# Reading a nanobody interface, mutation by mutation

The target is a thioredoxin-like fold domain-containing protein from Cyanophyceae, possibly just one domain of it. The site is mostly helical, with adjoining loops.

Target sequence: MKITLVKKINKDGNFCRKCVNVVEKLEKKGLMGRIDQIVVADEREPSSEGLDLAIKHGVEAAPFFIVDHEDGSTQVYSTYVRFFKEILNQKTSEREEVSEIMDRYPELDFI

Starting nanobody: QVQLVETGGGLVQPGGSLKLSCAASGSTVSKYDMGWYRQAPGKQRELVATMFTDGDTISEDSVKGRFTISRDNAKNTVYLQMNSLKPEDTAVYYCNADESGFSGEEYWGQGTQVTVSS

Predicted structure:
Amino acid sequence: MKITLVKKINKDGNFCRKCVNVVEKLEKKGLMGRIDQIVVADEREPSSEGLDLAIKHGVEAAPFFIVDHEDGSTQVYSTYVRFFKEILNQKTSEREEVSEIMDRYPELDFI
Amino acid sequence: QVQLVETGGGLVQPGGSLKLSCAASGSTVSKYDMGWYRQAPGKQRELVATMFTDGDTISEDSVKGRFTISRDNAKNTVYLQMNSLKPEDTAVYYCNADESGFSGEEYWGQGTQVTVSS
């Protein structure tokens, strides 16, 4: 399993607040070691790797996580609680989950 | 502001049991993903067990079947029942309240020491 965190740098050169907050949460929980790769979506660089990944996966907000499983499946998590839940479940069993976030208030960054 | 206070730690023999309590004030525990974390000397903090707001629970593989997280909403308290304790369970145990979301706040208790030794 490979986990990529995509973080956004705003036009002012700072990481977005949600990106800072999620990194702090992961650090305090000791989960940053589970992140295999950090990719930056830099709004100052139109061709940045993170912006390409956002386009590829149809994601309009940061932060988000890309989880590549050993069976070749890929899942994208744009909500913190679903990512946190899935990462911890991955330690107990490896399951591909097909889900829509229909009944939860999604934590989308529209700004 | 949410405040979390852990109690119930102590010295226990291998194979023994302890029940940790996390009393919350400033908000209700049912509003948060409530978790127990532990940190042994020289190691990173690690998840032990979490109860999500929907009632689902998860626990680390090494404690599965031995530790149980539970919630008492009337007492605004979350518990960790620890059975069949082993020396490797020795750590400071922290309570965490996580307001779900990338923008959500999280709160930590001061920790309670659990020592498993002969």

Nothing here is measured in a lab: structures are predicted, and each effect is judged from the modelled interface. Numbering is sequential along each chain, not an antibody scheme. Each variant is made from and compared with the current lead, initially the starting nanobody.

## 1. Ser100Met

What happens when CDR3 takes the mutation Ser100Met?

Result: The variant ranks better and becomes the current lead. Serine only grazes target Val81, whereas methionine packs against target Tyr80 and Phe84. Its longer, nonpolar side chain probably suits these aromatic rings.

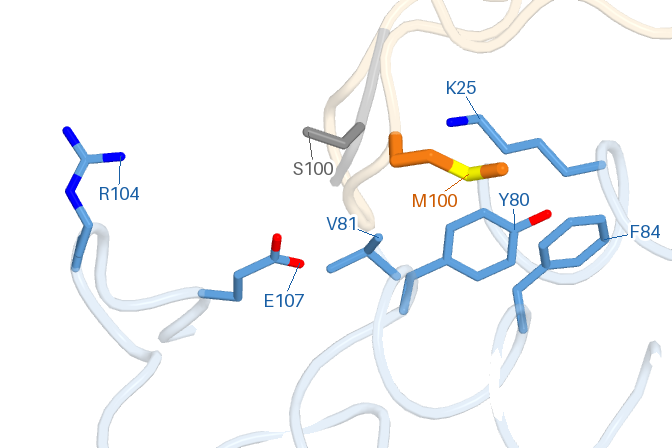
Ser100Met near target Tyr80, Val81 and Phe84, with the old side chain gray, the new one orange and target residues blue. The close-ups each come from a single predicted structure, whose polar contacts are dashed; only those that persist from model to model count as bonds in the text.

## 2. Phe52His/Glu106Gln

How does Phe52His/Glu106Gln, spanning CDR2 and CDR3, fare?

Result: It ranks far worse, with no reliable pose. In the lead, Phe52 rests against target Phe84 and Lys85, while Glu106 lies along target Lys25 and forms a salt bridge with Lys29. A more polar ring or the missing charge could be responsible.

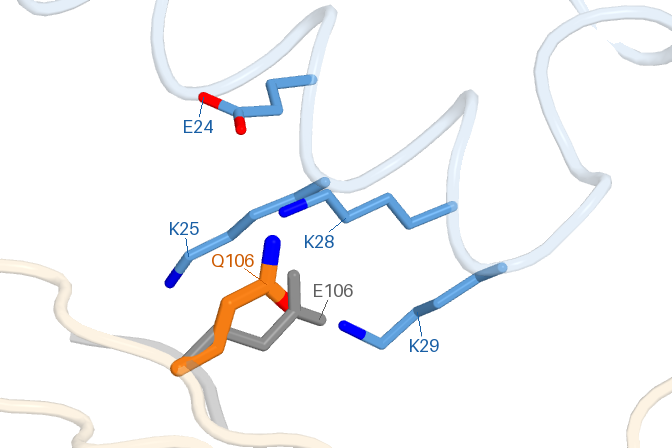
Glu106Gln on the lead's pose, near target Lys25, Lys28 and Lys29.

## 3. Asn96Ser

What does Asn96Ser do at the base of CDR3?

Result: Predicted binding is greatly reduced, and the model cannot place the nanobody confidently. Asn96 hardly reaches target Lys29, so its contacts do not explain the drop. It may help shape the loop.

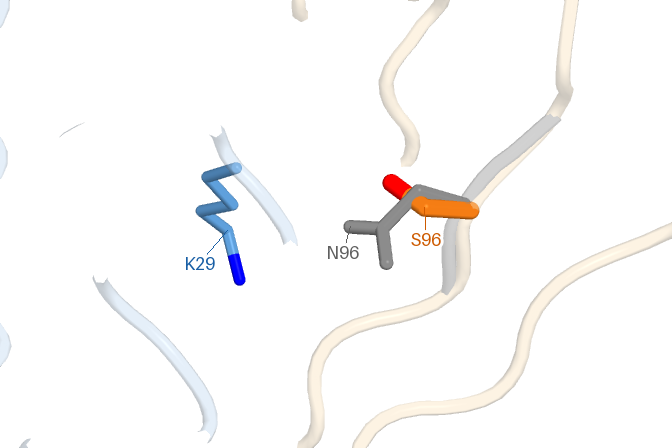
Asn96Ser on the lead's pose, beside target Lys29.

## 4. Asp56Gly/Phe102Trp

What follows from Asp56Gly/Phe102Trp, in CDR2 and CDR3?

Result: This pair ranks far worse and leaves the pose uncertain. Glycine cannot keep Asp56's salt bridge to target Lys85. Phe102 nestles among target Lys18, Val22, Pro63, Phe65, Ser78, Thr79 and Tyr80, where tryptophan may be too bulky. Either mutation could be the cause.

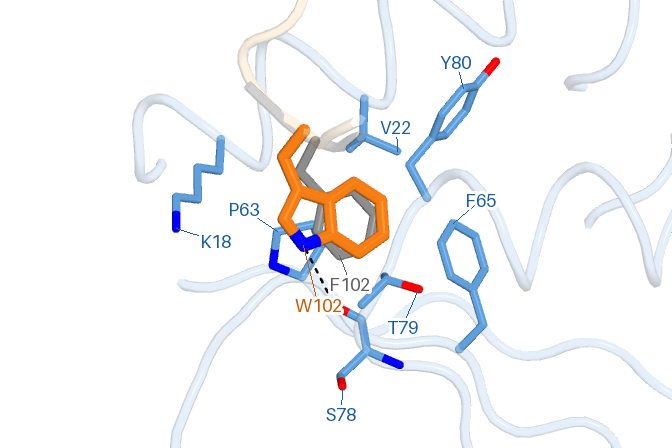
Phe102Trp among target Lys18, Val22, Pro63, Phe65 and Tyr80.

## 5. Asp56Tyr/Asp98Asn

How does Asp56Tyr/Asp98Asn, in the same two loops, compare?

Result: Predicted binding is sharply reduced, and no dependable pose emerges. In the lead, Asp56 pairs with target Lys85, and Asp98 with target Lys25 and Lys29. Removing both negative charges plausibly costs attraction to these lysines, though their shares cannot be separated.

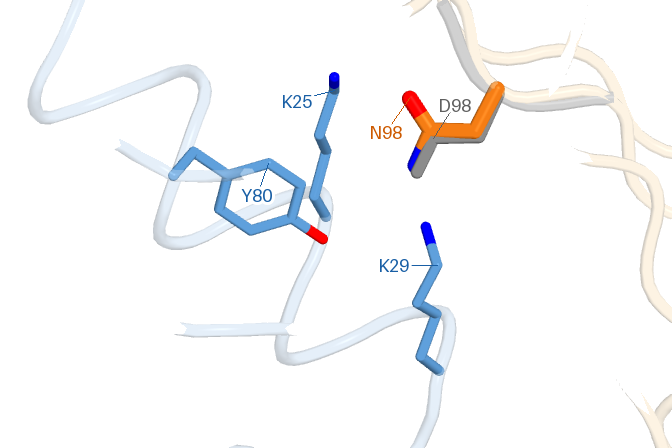
Asp98Asn on the lead's pose, near target Lys25, Lys29 and Tyr80.

## 6. Ser103Met

What is the effect of Ser103Met in CDR3?

Result: Predicted binding is essentially unchanged, so the lead stays. Serine brushes target Lys18 and Asn21; methionine packs along target Arg17 and Lys18. Meanwhile, binder Glu99 loses its backbone hydrogen bond to target Lys25, perhaps offsetting the new packing.

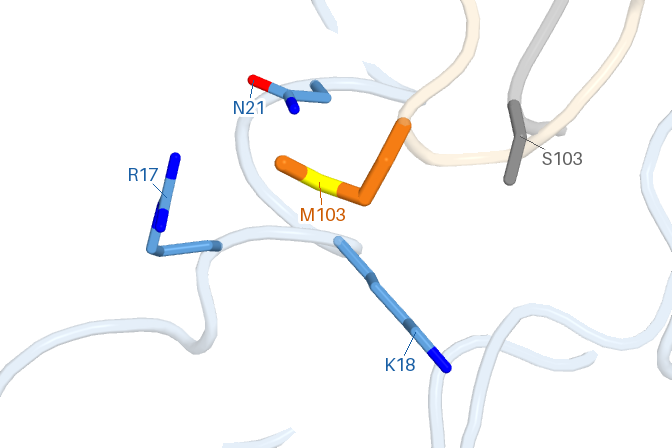
Ser103Met beside target Arg17, Lys18 and Asn21.

## 7. Gly101Trp

Where does Gly101Trp, also in CDR3, rank?

Result: It ranks far worse, without a trustworthy pose. Gly101 hydrogen-bonds to target Lys25 through its backbone. A large indole ring may crowd this closely seated stretch of loop.

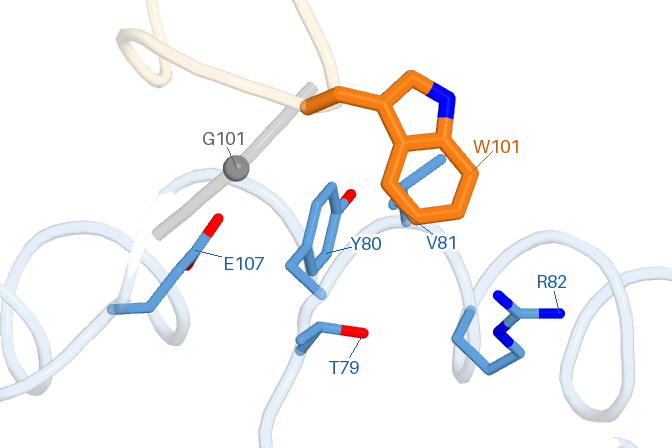
Gly101Trp on the lead's pose, near target Thr79, Tyr80, Val81 and Arg82.

## 8. Phe52Trp

What does Phe52Trp do in CDR2?

Result: The variant ranks worse. Tryptophan keeps phenylalanine's packing on target Phe84 and Lys85 and also reaches Leu88. The contacts alone do not account for the decline, and they show that touching more of the target need not help.

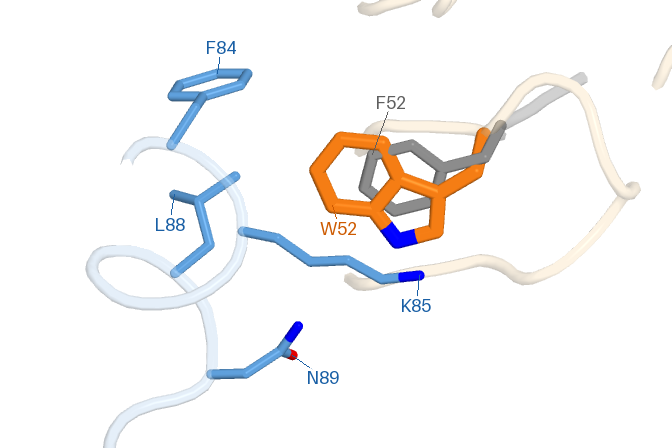
Phe52Trp beside target Phe84, Lys85 and Leu88.

## 9. Gly101Ala/Glu106Arg

How does the CDR3 pair Gly101Ala/Glu106Arg fare?

Result: Predicted binding is reduced, and the nanobody adopts a different pose. Positions 101 and 106 leave target Lys25 and Lys29. Ala101 now skims target Lys8, Glu60 and Ala61, while Arg106 pairs with target Asp12 but sits near the like-charged Arg17. Repulsion from the original lysines could explain the move, although alanine may contribute.

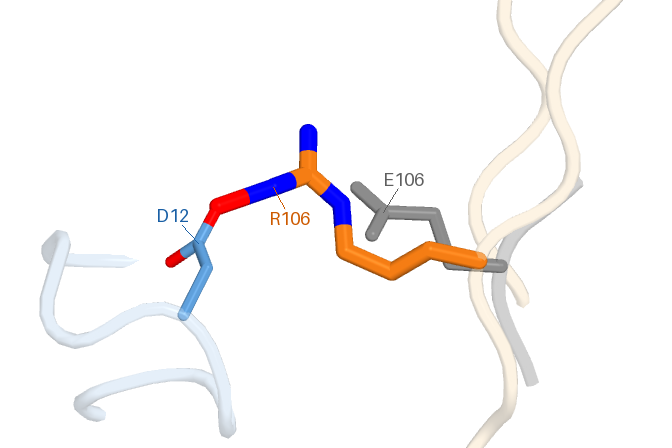
Glu106Arg near target Asp12, with the earlier binder laid onto the new pose.

## 10. Phe52Leu

What happens with Phe52Leu in CDR2?

Result: It ranks far worse, and its placement is unreliable. Leucine stays hydrophobic but lacks the flat ring that meets target Phe84 and Lys85. Since tryptophan also ranks below phenylalanine, both size and shape seem to matter.

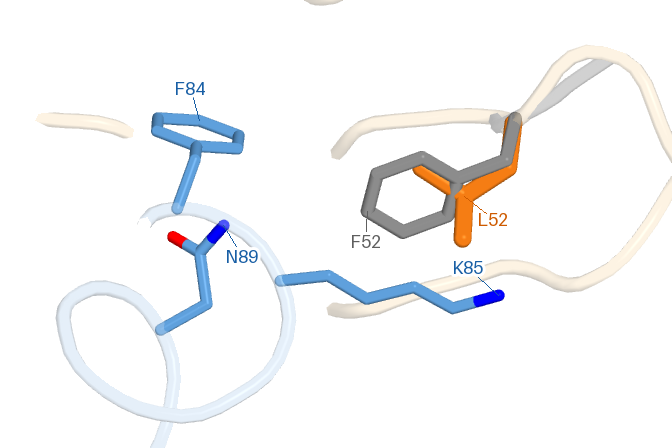
Phe52Leu on the lead's pose, near target Phe84, Lys85 and Asn89.

## 11. Asp98Gln

What comes of Asp98Gln in CDR3?

Result: Predicted binding is greatly reduced, with no convincing pose. Glutamine is longer and neutral, so it cannot reproduce aspartate's salt bridges to target Lys25 and Lys29. This single mutation suggests that the charge matters, consistent with the variant containing Asp98Asn.

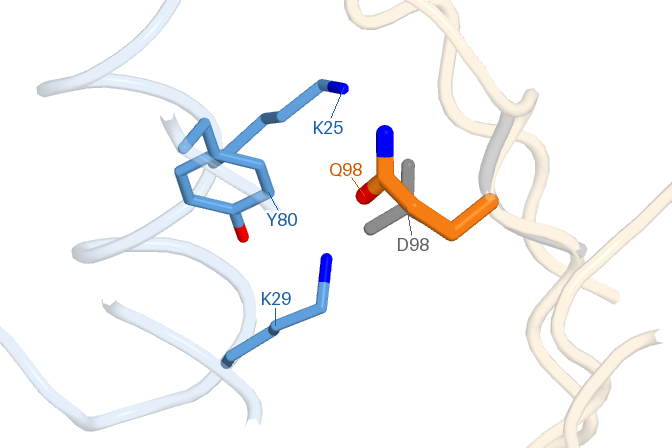
Asp98Gln on the lead's pose, near target Lys25, Lys29 and Tyr80.

## 12. Gly101Ser

How does Gly101Ser in CDR3 compare?

Result: Predicted binding is improved, and Gly101Ser joins Ser100Met in the current lead. The backbone hydrogen bond to target Lys25 persists, and binder Ser103 now packs on target Lys18. A small side chain may steady the loop where tryptophan would crowd it.

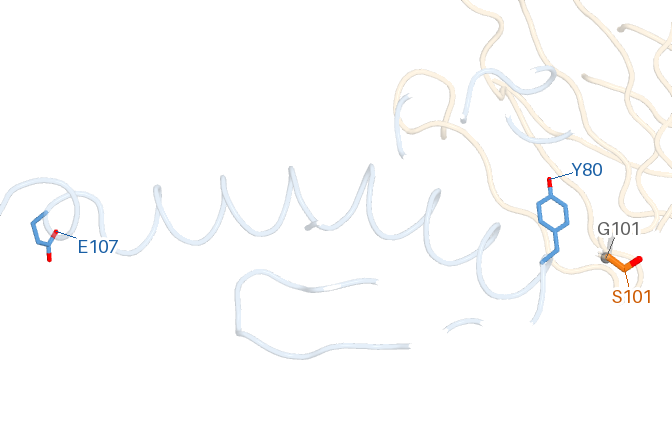
Gly101Ser near target Tyr80 and Glu107.

## 13. Phe102Val

What does Phe102Val do in CDR3?

Result: This variant ranks worse. Valine retains the backbone hydrogen bond to target Asn21 and packing on Lys18, Val22 and Pro63, but loses target Phe65, Ser78, Thr79 and Tyr80. It is probably too short to fill the pocket.

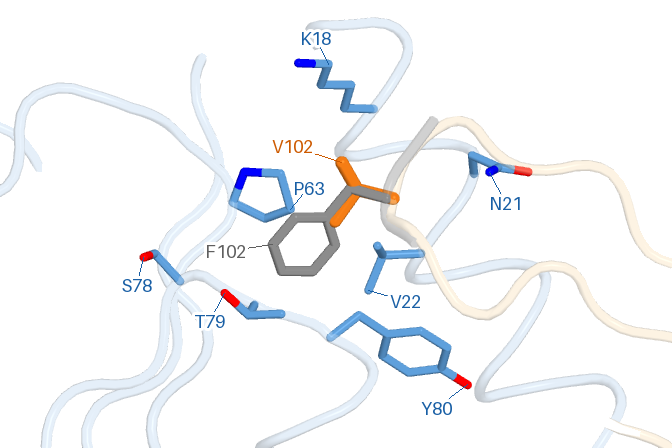
Phe102Val among target Lys18, Val22, Pro63, Thr79 and Tyr80.

## 14. Asp33Trp/Ile58Trp

What follows from Asp33Trp/Ile58Trp, in CDR1 and CDR2?

Result: The pair ranks better, and both mutations enter the current lead. Asp33 scarcely meets target Val81, whereas Trp33 packs on target Val81, Phe84, Lys85 and Tyr105. Trp58 keeps isoleucine's contact with target Leu88 and adds Lys91.

The pose shifts too. Binder Phe52 leaves target Phe84 and Lys85, binder Leu47 trades target Leu88 for Phe84, and binder Asp54 gains a salt bridge to target Arg104. Broader nonpolar coverage probably helps, but neither tryptophan can be credited alone.

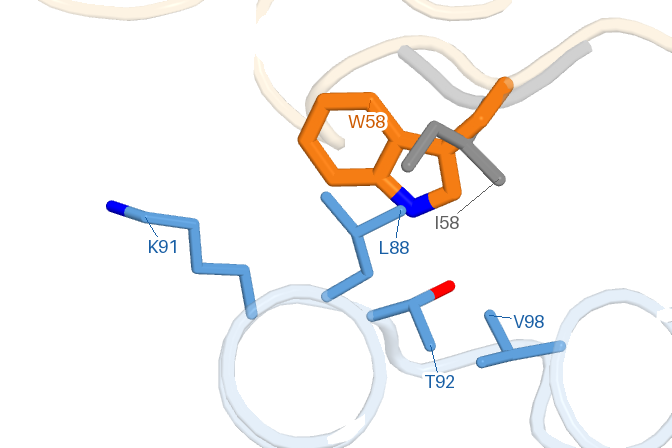
Ile58Trp near target Leu88, Lys91, Thr92 and Val98, with the earlier binder laid onto the new pose.

## 15. Met100Asp

Where does Met100Asp in CDR3 rank?

Result: It ranks worse. Methionine covers target Tyr80, Val81 and Phe84, but aspartate reaches only Val81. Binder Asp54 loses target Arg104, and binder Trp58 loses target Lys91. Gains elsewhere, including a hydrogen bond from binder Asn96 to target Lys29, do not compensate. Like serine, aspartate seems too short and polar for this patch.

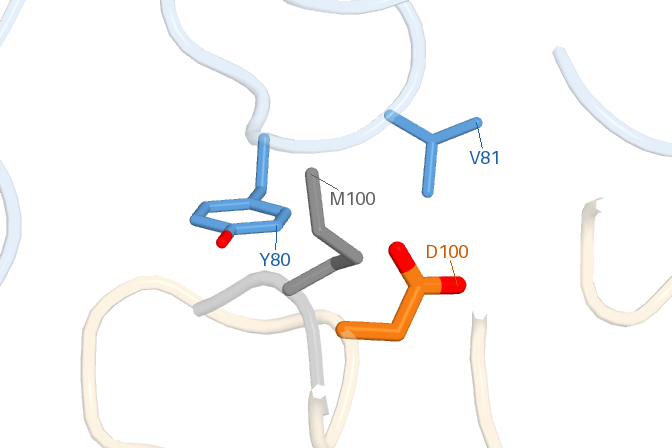
Met100Asp near target Tyr80 and Val81, with the earlier binder laid onto the new pose.

## 16. Asp56Leu

What is the effect of Asp56Leu in CDR2?

Result: Predicted binding is sharply reduced. Asp56 now forms a salt bridge with target Arg104, while leucine finds no stable partner. The pose shifts, separating binder Asp54, Trp58 and Met100 from target Arg104, Lys91 and Val81, respectively. The charge probably helps anchor CDR2, which also fits the variants containing Asp56Gly and Asp56Tyr.

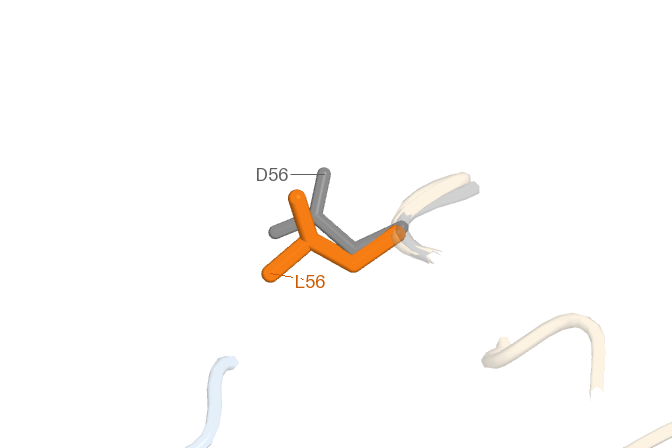
Asp56Leu, with the earlier binder laid onto the new pose and no target residue near enough to draw.

## What this target wants from a binder

The best design is variant 14, carrying Asp33Trp/Ile58Trp/Ser100Met/Gly101Ser. It ranks far better than the start, and its interface is predicted with confidence.

Final nanobody: QVQLVETGGGLVQPGGSLKLSCAASGSTVSKYWMGWYRQAPGKQRELVATMFTDGDTWSEDSVKGRFTISRDNAKNTVYLQMNSLKPEDTAVYYCNADEMSFSGEEYWGQGTQVTVSS

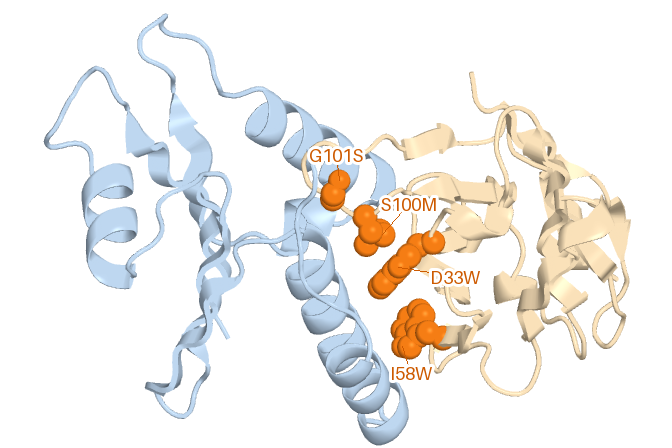
The final complex, with the target pale blue, the binder pale orange and side chains that differ from the start as orange spheres.

The predictions favor acidic side chains opposite the target's basic ones: binder Asp98 at Lys25 and Lys29, and binder Asp56 at Arg104. Binder Asp54 and Glu106 make similar pairs, although Asp54 is never mutated and Glu106 never alone.

They also favor well-fitted hydrophobic groups. Binder Phe102 fills the pocket around target Val22, Pro63 and Phe65, and binder Met100 covers target Tyr80, Val81 and Phe84. Binder Trp33 and Trp58, tested together, extend the packing to target Tyr105 and Lys91. Position 101 suits a small residue, with serine the best tried.

The predictions disfavor neutralizing the tested acids, shrinking Phe102, placing bulk at 101 or aspartate at 100, and swapping Asn96 for serine. Phenylalanine is preferred at binder position 52, though its alternatives are tested only before it moves onto target Leu88 and Ile101.